Shaping a minibinder for a Pseudoclavibacter protein

A tyrosine on a beta strand, offering both an aromatic face and a hydroxyl, marks this site on a Pseudoclavibacter protein containing a pyridoxamine 5'-phosphate oxidase N-terminal domain. The binder is a 68-residue miniprotein. All structures and outcomes here come from computation, and none is measured.

Target sequence: MSVDIGELEALWGALKAATETRTPFTLGYLGTVGAAGEPRVRAVILREVDGRSGTVAFATDARTAKVQELARDPRVAITFYDPDRDVQLRLEGAGEIVRDADLRRAAWDGLGEGSKRLYDRSRVPATRVSDVVTDGLGAGEDAAFARFAWIRVAVDALDAIDLSGVEHARCLHSRRSGHWASARLVP

Starting binder: RLKGKKFKTAKEMYRFAVDLFIELYDKGKISPDDEEFNKNFLPSSSDPENPRPYAILAKFEAILDSNQ

Folding the sequences together gives this model.
């Protein structure tokens, strides 16, 4: 099924569908601002989309650099690519570490058991394998939940490029003061 | 599932890679947060008969088959 990049609701619909079934838009590439202002990027798995509020969300390990980076500087970009539709979608906005206990617990409860096991590891991510660096929290669901972070992004721009035709097309949807405006751009 | 698979385009290979990555994630066998894991489990290949993207996919399938 094609997606009309000129229709904001179609873009939100494609993102929402990627949380309900696994599509190429399920895998996003998140950019953050490092401690010295440098760009940082890594993969994330899209977990929640709300087009009415203009938000997306993903789970991550609270011990990773991206969480510290977001706490310091909330600016984010996320890029998605769907090779079936031949569409690139770029989101920009502000990331928030969700602190509300009920929202965080609800997000955790929505994870499958395989995903929860990613957090049942005392070894701190991105440390050297030869160094045994642990957080001292041990094993089990309470320890795993303590390592879990729920990140919500308030999206203020969707920049979509349709590469499927002979002539490529590009459309930017931007939110300012609560309203969305759309503009066709040179691709 | 990879054995005997031939990809006609880079887009087809990428689509297969994305599906495999997501499956590994759902099963708790790989994490986007684990850069050291990704470095240590992703092979490197300059062999034209086994280009690097194919070698990467084969490594992911081996992880799926393991009893962890």
């Amino acid at each position: 099924m094609s997606v009309d990049i000129g229709e904001l609701e179609a873009l939100w619909g494609a993102l929402k569908a990627a949380t309900e079934t696994r599509t190429p838009f399920t895998l996003g590439y998140l950019g953050t601002v490092g401690a010295a202002g440098e760009p940082r990027v890594r993969a994330v798995i899209l977990r929640e989309v709300d087009g009415r509020s203009g938000t997306v969300a993903f789970a991550t390990d609270a011990r990773t650099a991206k969480v510290q980076e977001l706490a310091r500087d909330p600016r984010v970009a996320i890029t998605f690519y769907d090779p079936d539709r031949d569409v690139q979608l770029r989101l920009e906005g502000a990331g928030e570490i969700v602190r509300d206990a009920d929202l965080r617990r609800a997000a955790w409860d929505g994870l499958g058991e395989g995903s929860k096991r990613l957090y049942d590891r005392s070894r701190v991510p991105a440390t050297r394998v030869s160094d045994v660096v642990t957080d001292g929290l041990g094993a089990g669901e309470d320890a795993a939940f303590a390592r879990f972070a729920w990140i919500r992004v308030a999206v203020d721009a969707l920049d979509a490029i349709d590469l499927s035709g002979v002539e490529h097309a590009r459309c930017l949807h931007s939110r300012r003061s609560g309203h969305w405006a759309s503009a066709r751009l040179v691709p | 599932r990879l054995k005997g698979k031939k990809f006609k385009t880079a887009k087809e290979m990428y689509r297969f890679a994305v599906d495999l990555f997501i499956e590994l994630y759902d099963k708790g066998k790989i994490s986007p947060d684990d850069e050291e894991f990704n470095k240590n489990f992703l092979p490197s290949s300059s062999d034209p008969e086994n280009p690097r993207p194919y070698a990467i996919l084969a490594k992911f399938e081996a992880i799926l088959d393991s009893n962890q």

That tyrosine is the target's Y29. Near it lie the target's nonpolar L27, I45, P83 and L118, with charged residues such as R22, R47 and D84 around them. The starting binder meets this surface with its first helix and the following loop. Each variant is compared with the parent, the best design so far.

1. What do the binder loop substitutions L42->G and S44->G do? Result: The variant comes out ahead in the prediction and becomes the parent. Neither old residue has a steady contact, and G42 only grazes target Y29. However, binder F41 gains a backbone hydrogen bond to Y29, P43 packs against it, and F37 reaches target L27. Binder Y14 and D33 lose hydrogen bonds, and S31 leaves target L118. Glycine's flexibility may let the loop settle differently.

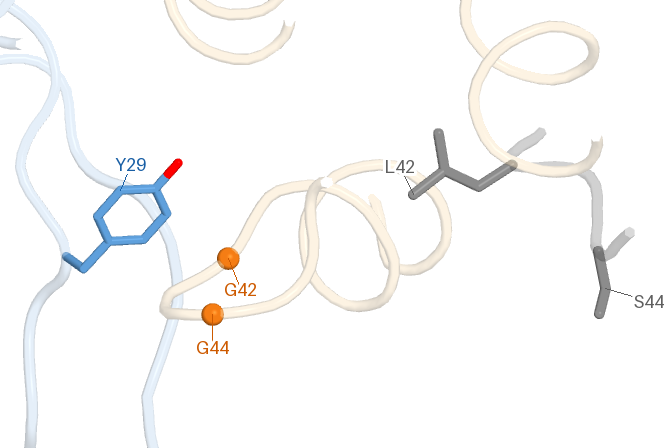
L42->G and S44->G near target Y29, with the old binder overlaid on the new pose, old side chains gray, new ones orange and target residues blue. Only one of the repeated predictions is pictured each time, with dashes for its possible hydrogen bonds; the text counts only contacts that most of the models share.

2. How does Y25->R in the first helix fare with F41->D in the loop? Result: It falls far behind in the prediction, with no reliable pose. In the parent, Y25 packs against target I45 and L118, and F41's backbone bonds to target Y29. An arginine might be repelled by nearby target R47, though the aspartate could also be responsible.

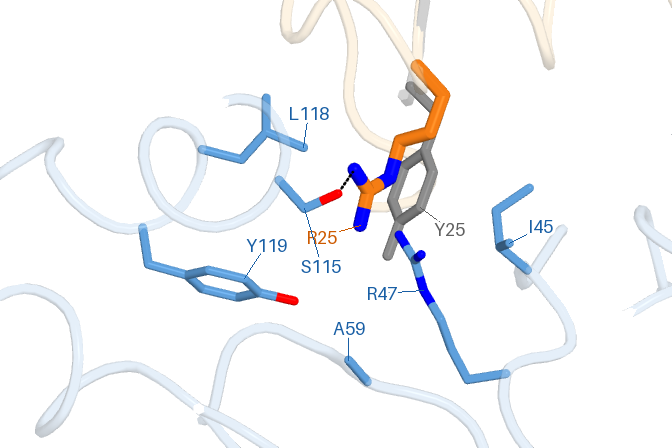
Y25->R among target I45, R47, S115 and L118.

3. What follows from R15->D in the first helix and P43->M in the loop? Result: The prediction puts this variant far behind and cannot place it with confidence. Binder R15 normally lies against target P24 and P83 and forms a salt bridge with D84, so aspartate would bring like charges together. Methionine also replaces the rigid ring that rests on target Y29.

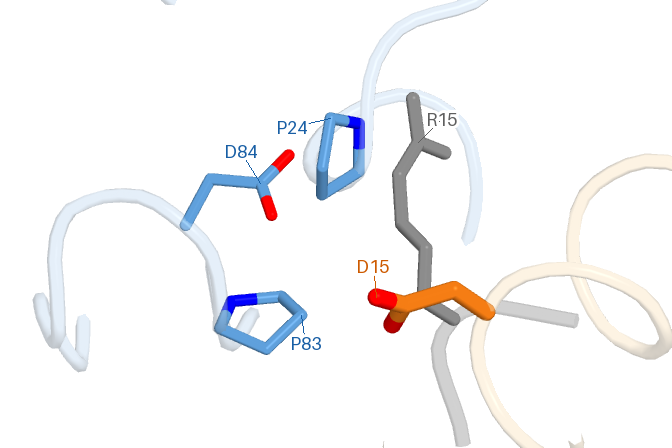
R15->D beside target P24, P83 and D84.

4. What about G28->Q in the loop with N38->E in the second helix? Result: This pair lands far behind in the prediction, and its pose is uncertain. The parent's G28 makes a backbone hydrogen bond to target R121, while N38 packs on target R42 and bonds to the backbone of A43. Glutamine may strain the turn, and glutamate cannot donate a hydrogen bond as asparagine can.

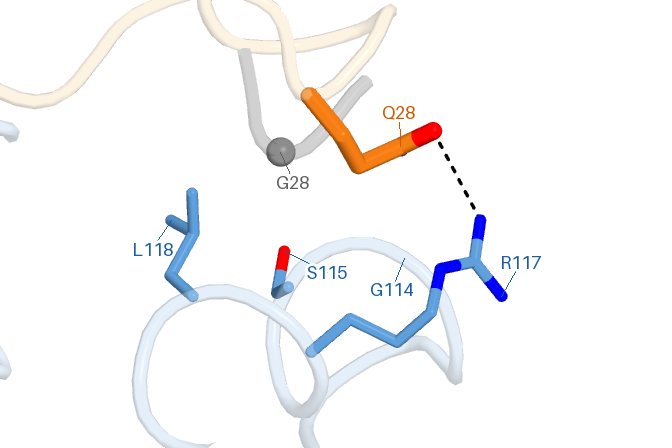
G28->Q near target G114, S115, R117 and L118.

5. What happens with D19->S and E23->L, both in the first helix? Result: The variant comes out behind in the prediction. Both acids brush target R22, and neither replacement holds a steady contact, so some electrostatic attraction may be lost. Binder F37 and F41 also lose their contacts with target L27 and Y29, although Y14, S31 and P32 gain others.

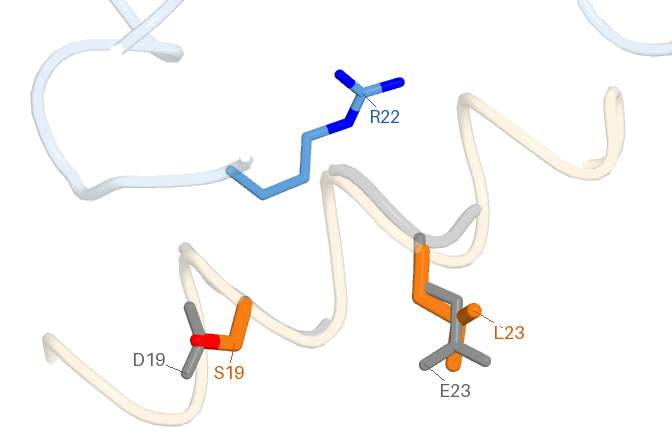
E23->L and D19->S with target R22.

6. How does R15->K in the first helix do alongside F41->L in the loop? Result: It finishes behind in the prediction, without a dependable pose. Lysine keeps the charge facing target D84 but lacks arginine's flat, multiply bonding tip. F41 bonds to target Y29 through its backbone, which leucine could also do, so its ring may help shape the loop.

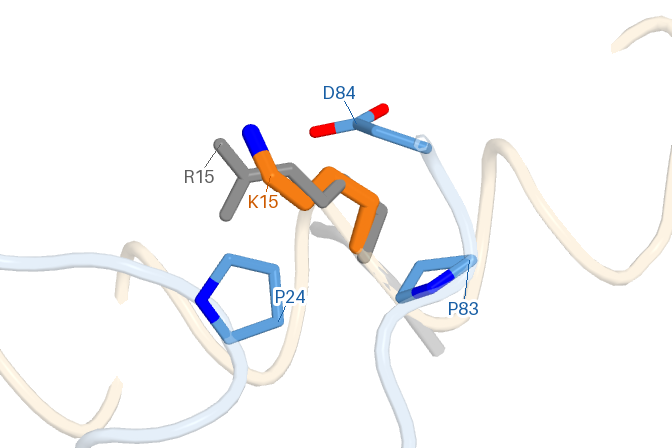
R15->K facing target P24, P83 and D84.

7. Where do I22->L and Y25->E, both in the first helix, leave the design? Result: They put it ahead in the prediction, and both carry forward. Like isoleucine, L22 packs against target R22 and T26. E25 keeps tyrosine's contacts with target I45 and L118, adding a salt bridge to R47 and a hydrogen bond to S115, while binder G28 loses its bond to target R121. The charge pairing may help, as may leucine's preference for helices.

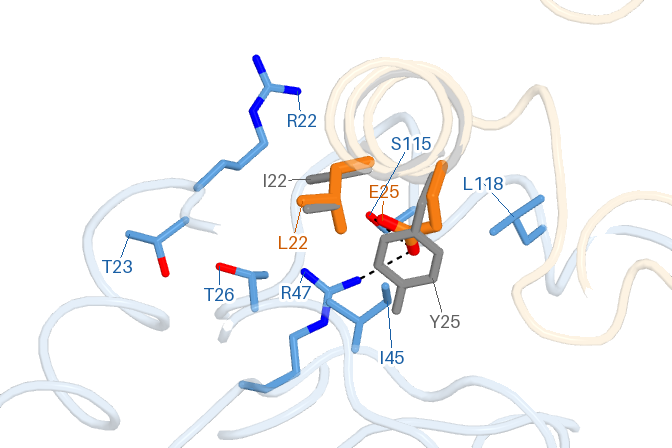
Y25->E and I22->L among target R22, T26, I45, R47, S115 and L118.

8. What if those helix positions take L22->N and E25->A? Result: The variant slips behind in the prediction. N22 still meets target R22 and T26 and adds a hydrogen bond to the T23 backbone. A25 retains target I45 but loses L118, R47 and S115, suggesting that alanine is too short. Elsewhere, binder Y14 regains target Y29 and P32 leaves target A43.

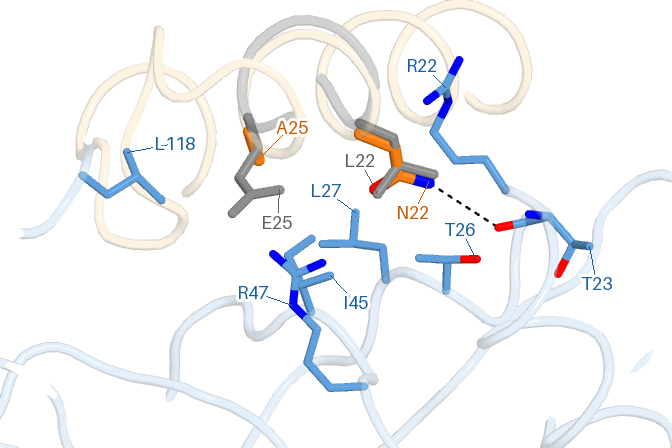
L22->N and E25->A with target R22, T23, T26, I45, R47 and L118.

9. What comes of L22->A in the first helix with P32->Y and P43->A in the loops? Result: The trio ends far behind in the prediction, with no trustworthy pose. In the parent, L22 covers target R22 and T26, P32 meets target A43, and P43 rests on target Y29 and Y81. The alanines offer less packing surface, and removing two prolines may loosen the loops.

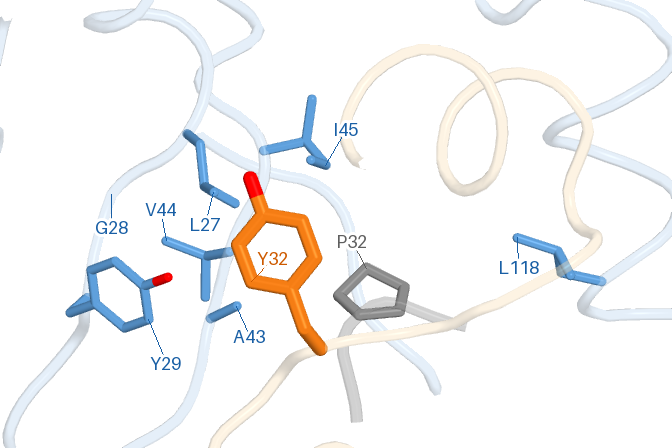
P32->Y overlaid on the earlier design's pose, near target L27, Y29, A43 and I45.

10. How do Y14->Q and F21->K in the first helix compare? Result: They come out far behind in the prediction, which leaves the pose unresolved. Binder Y14 ordinarily packs against target Y81 and P83, and F21 against target L27 and I45. Flexible polar side chains probably cover these surfaces poorly, though the two effects cannot be separated.

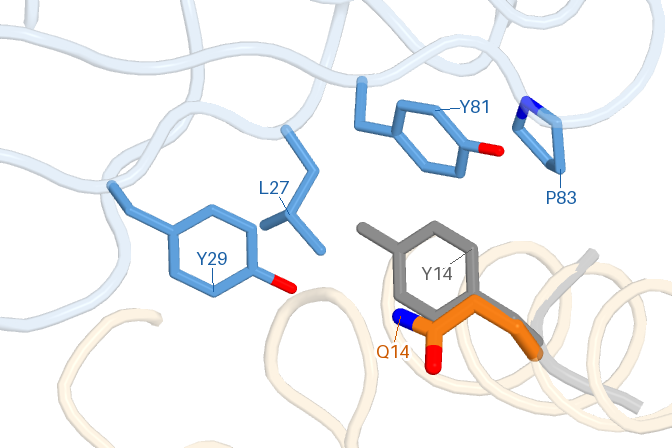
Y14->Q near target L27, Y29, Y81 and P83.

11. What does R15->K do when paired with F21->Y in the same helix? Result: The variant trails far behind in the prediction. K15 preserves the salt bridge to target D84 but loses P24 and P83. Y21 keeps target L27 but loses I45, perhaps because its hydroxyl suits that nonpolar patch poorly. Binder G28 regains its bond to target R121, yet the thinner packing may matter more.

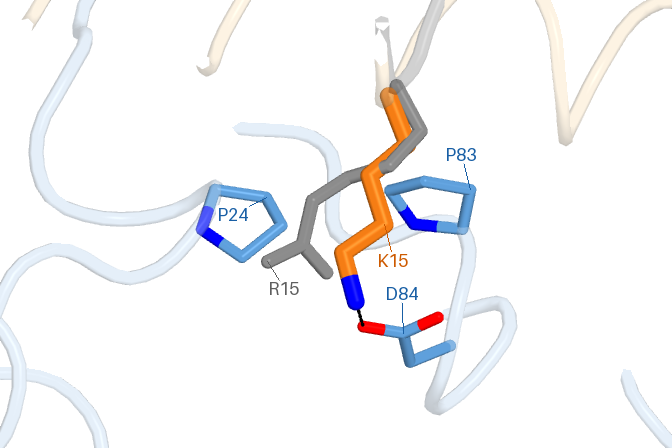
R15->K with target P24, P83 and D84.

12. What is the effect of Y14->E, E23->A and D26->G along the first helix? Result: The prediction leaves them far behind, with no convincing pose. Glutamate removes the ring that meets target Y81 and P83. Binder E23 and D26 only skim target R22, with D26 also near G114 and S115, but glycine may additionally weaken the helix.

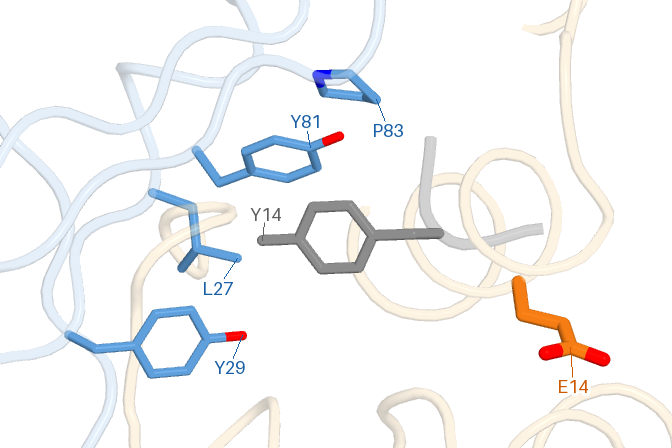
Y14->E overlaid on the earlier design's pose, near target Y29, Y81 and P83.

13. How does R15->Y in the first helix fare with I30->E in the loop? Result: This variant is far behind in the prediction and has no clear placement. Tyrosine might cover target P24 and P83 as arginine does, but cannot form the salt bridge to D84. Binder I30 only grazes target L118, though a charge there could disturb the binder's own packing.

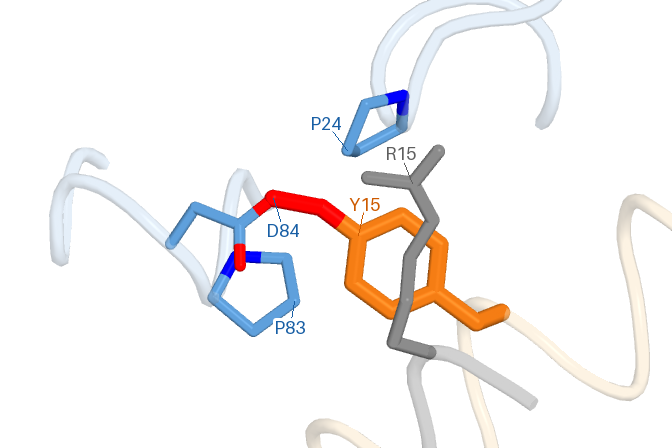
R15->Y beside target P24, P83 and D84.

14. What about D65->E in the third helix and N67->D in the tail? Result: The pair moves ahead in the prediction and joins the parent. Neither position has a steady target contact before or after, and binder P32 loses its contact with target A43. The contacts do not explain the gain.

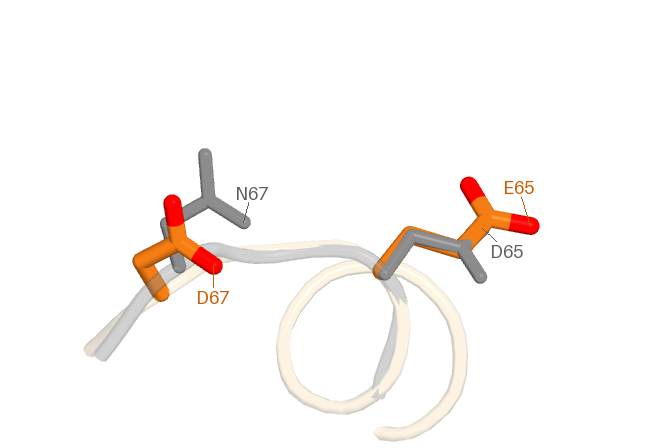
D65->E and N67->D, with no target residue close enough to be drawn.

15. What happens when the first helix takes E23->Y and D26->S? Result: The design drops behind in the prediction. E23 packs against target R22 in this parent, whereas Y23 hardly reaches it. S26 hydrogen bonds to that arginine, which D26 only skims. Binder F21, L22 and S31 gain packing, while F37 loses target L27. As in variant 5, removing two acids near the arginine may be the cost.

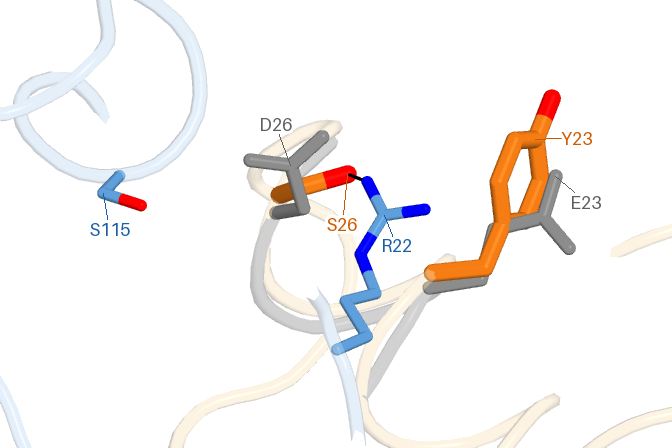
D26->S and E23->Y near target R22 and S115.

16. How do F21->R in the first helix and P43->K in the loop perform? Result: They come out far behind in the prediction, with the pose in doubt. The parent's F21 lies on target L27, and its P43 on target Y29 and Y81. Both substitutions put a flexible, charged side chain where a ring packs, which probably suits neither surface.

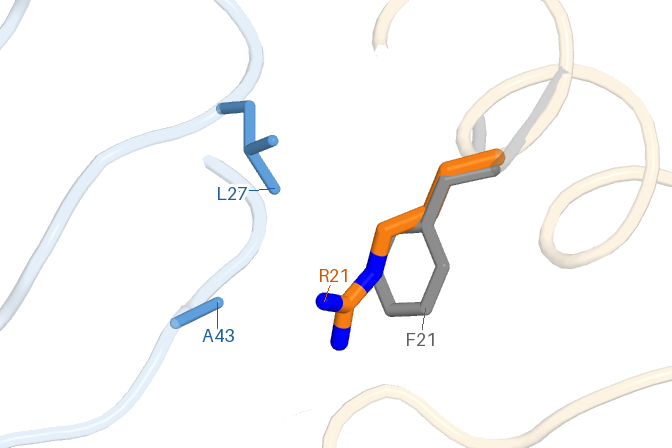
F21->R near target L27 and A43.

17. What follows from E25->Y in the first helix, S46->A in the loop and I63->L in the third helix? Result: The variant pulls ahead in the prediction, and all three are kept. Y25 packs against target I45 and L118 without glutamate's bonds to R47 and S115, so those appear dispensable. Positions 46 and 63 have no steady contact before or after. Binder Y14 regains its hydrogen bond to target Y29, P32 returns to target A43, and P43 reaches target T79. No single substitution can be credited.

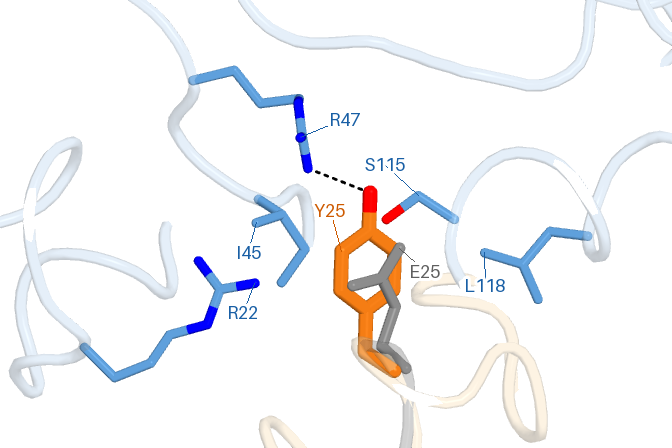
E25->Y among target R22, I45, R47, S115 and L118.

Variant 17 is the best design overall, far ahead of the start in the prediction and with a confidently modelled interface. It carries I22->L, L42->G, S44->G, S46->A, I63->L, D65->E and N67->D, with position 25 back at tyrosine.

Final binder: RLKGKKFKTAKEMYRFAVDLFLELYDKGKISPDDEEFNKNFGPGSADPENPRPYAILAKFEALLESDQ

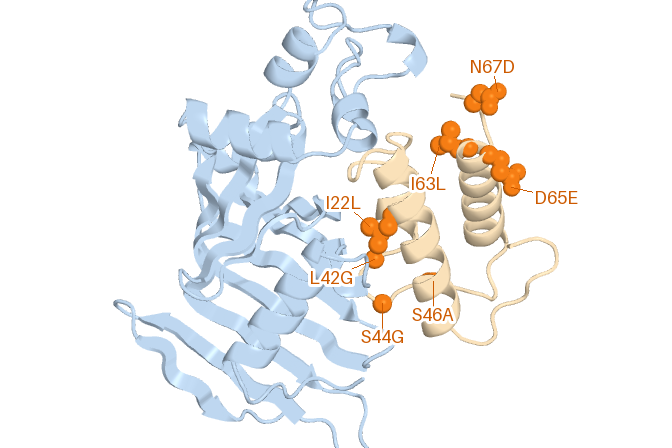
The whole final complex, with the target pale blue, the binder pale orange and side chains that differ from the start as orange spheres.

What does this target want from a binder? Every variant combines substitutions, so the preferences are inferred. On the first helix, the predictions favor tyrosine at 14 against target Y29, Y81 and P83, arginine at 15 for target P24, P83 and D84, and phenylalanine at 21 on target L27. They favor a branched nonpolar residue at 22 and a side chain at 25 long enough to span target I45 and L118, as tyrosine and glutamate do. Acids suit the approach to target R22, while binder K11 and D33 pair with target D86 and K66.

Further along the binder, the predictions favor keeping N38 against target R42 and A43, and F41 and P43 against target Y29, with glycines at 42 and 44. They disfavor replacing R15 even with lysine, putting polar or charged groups at 21, removing the ring at 14, placing arginine at 25 or giving up the proline at 43.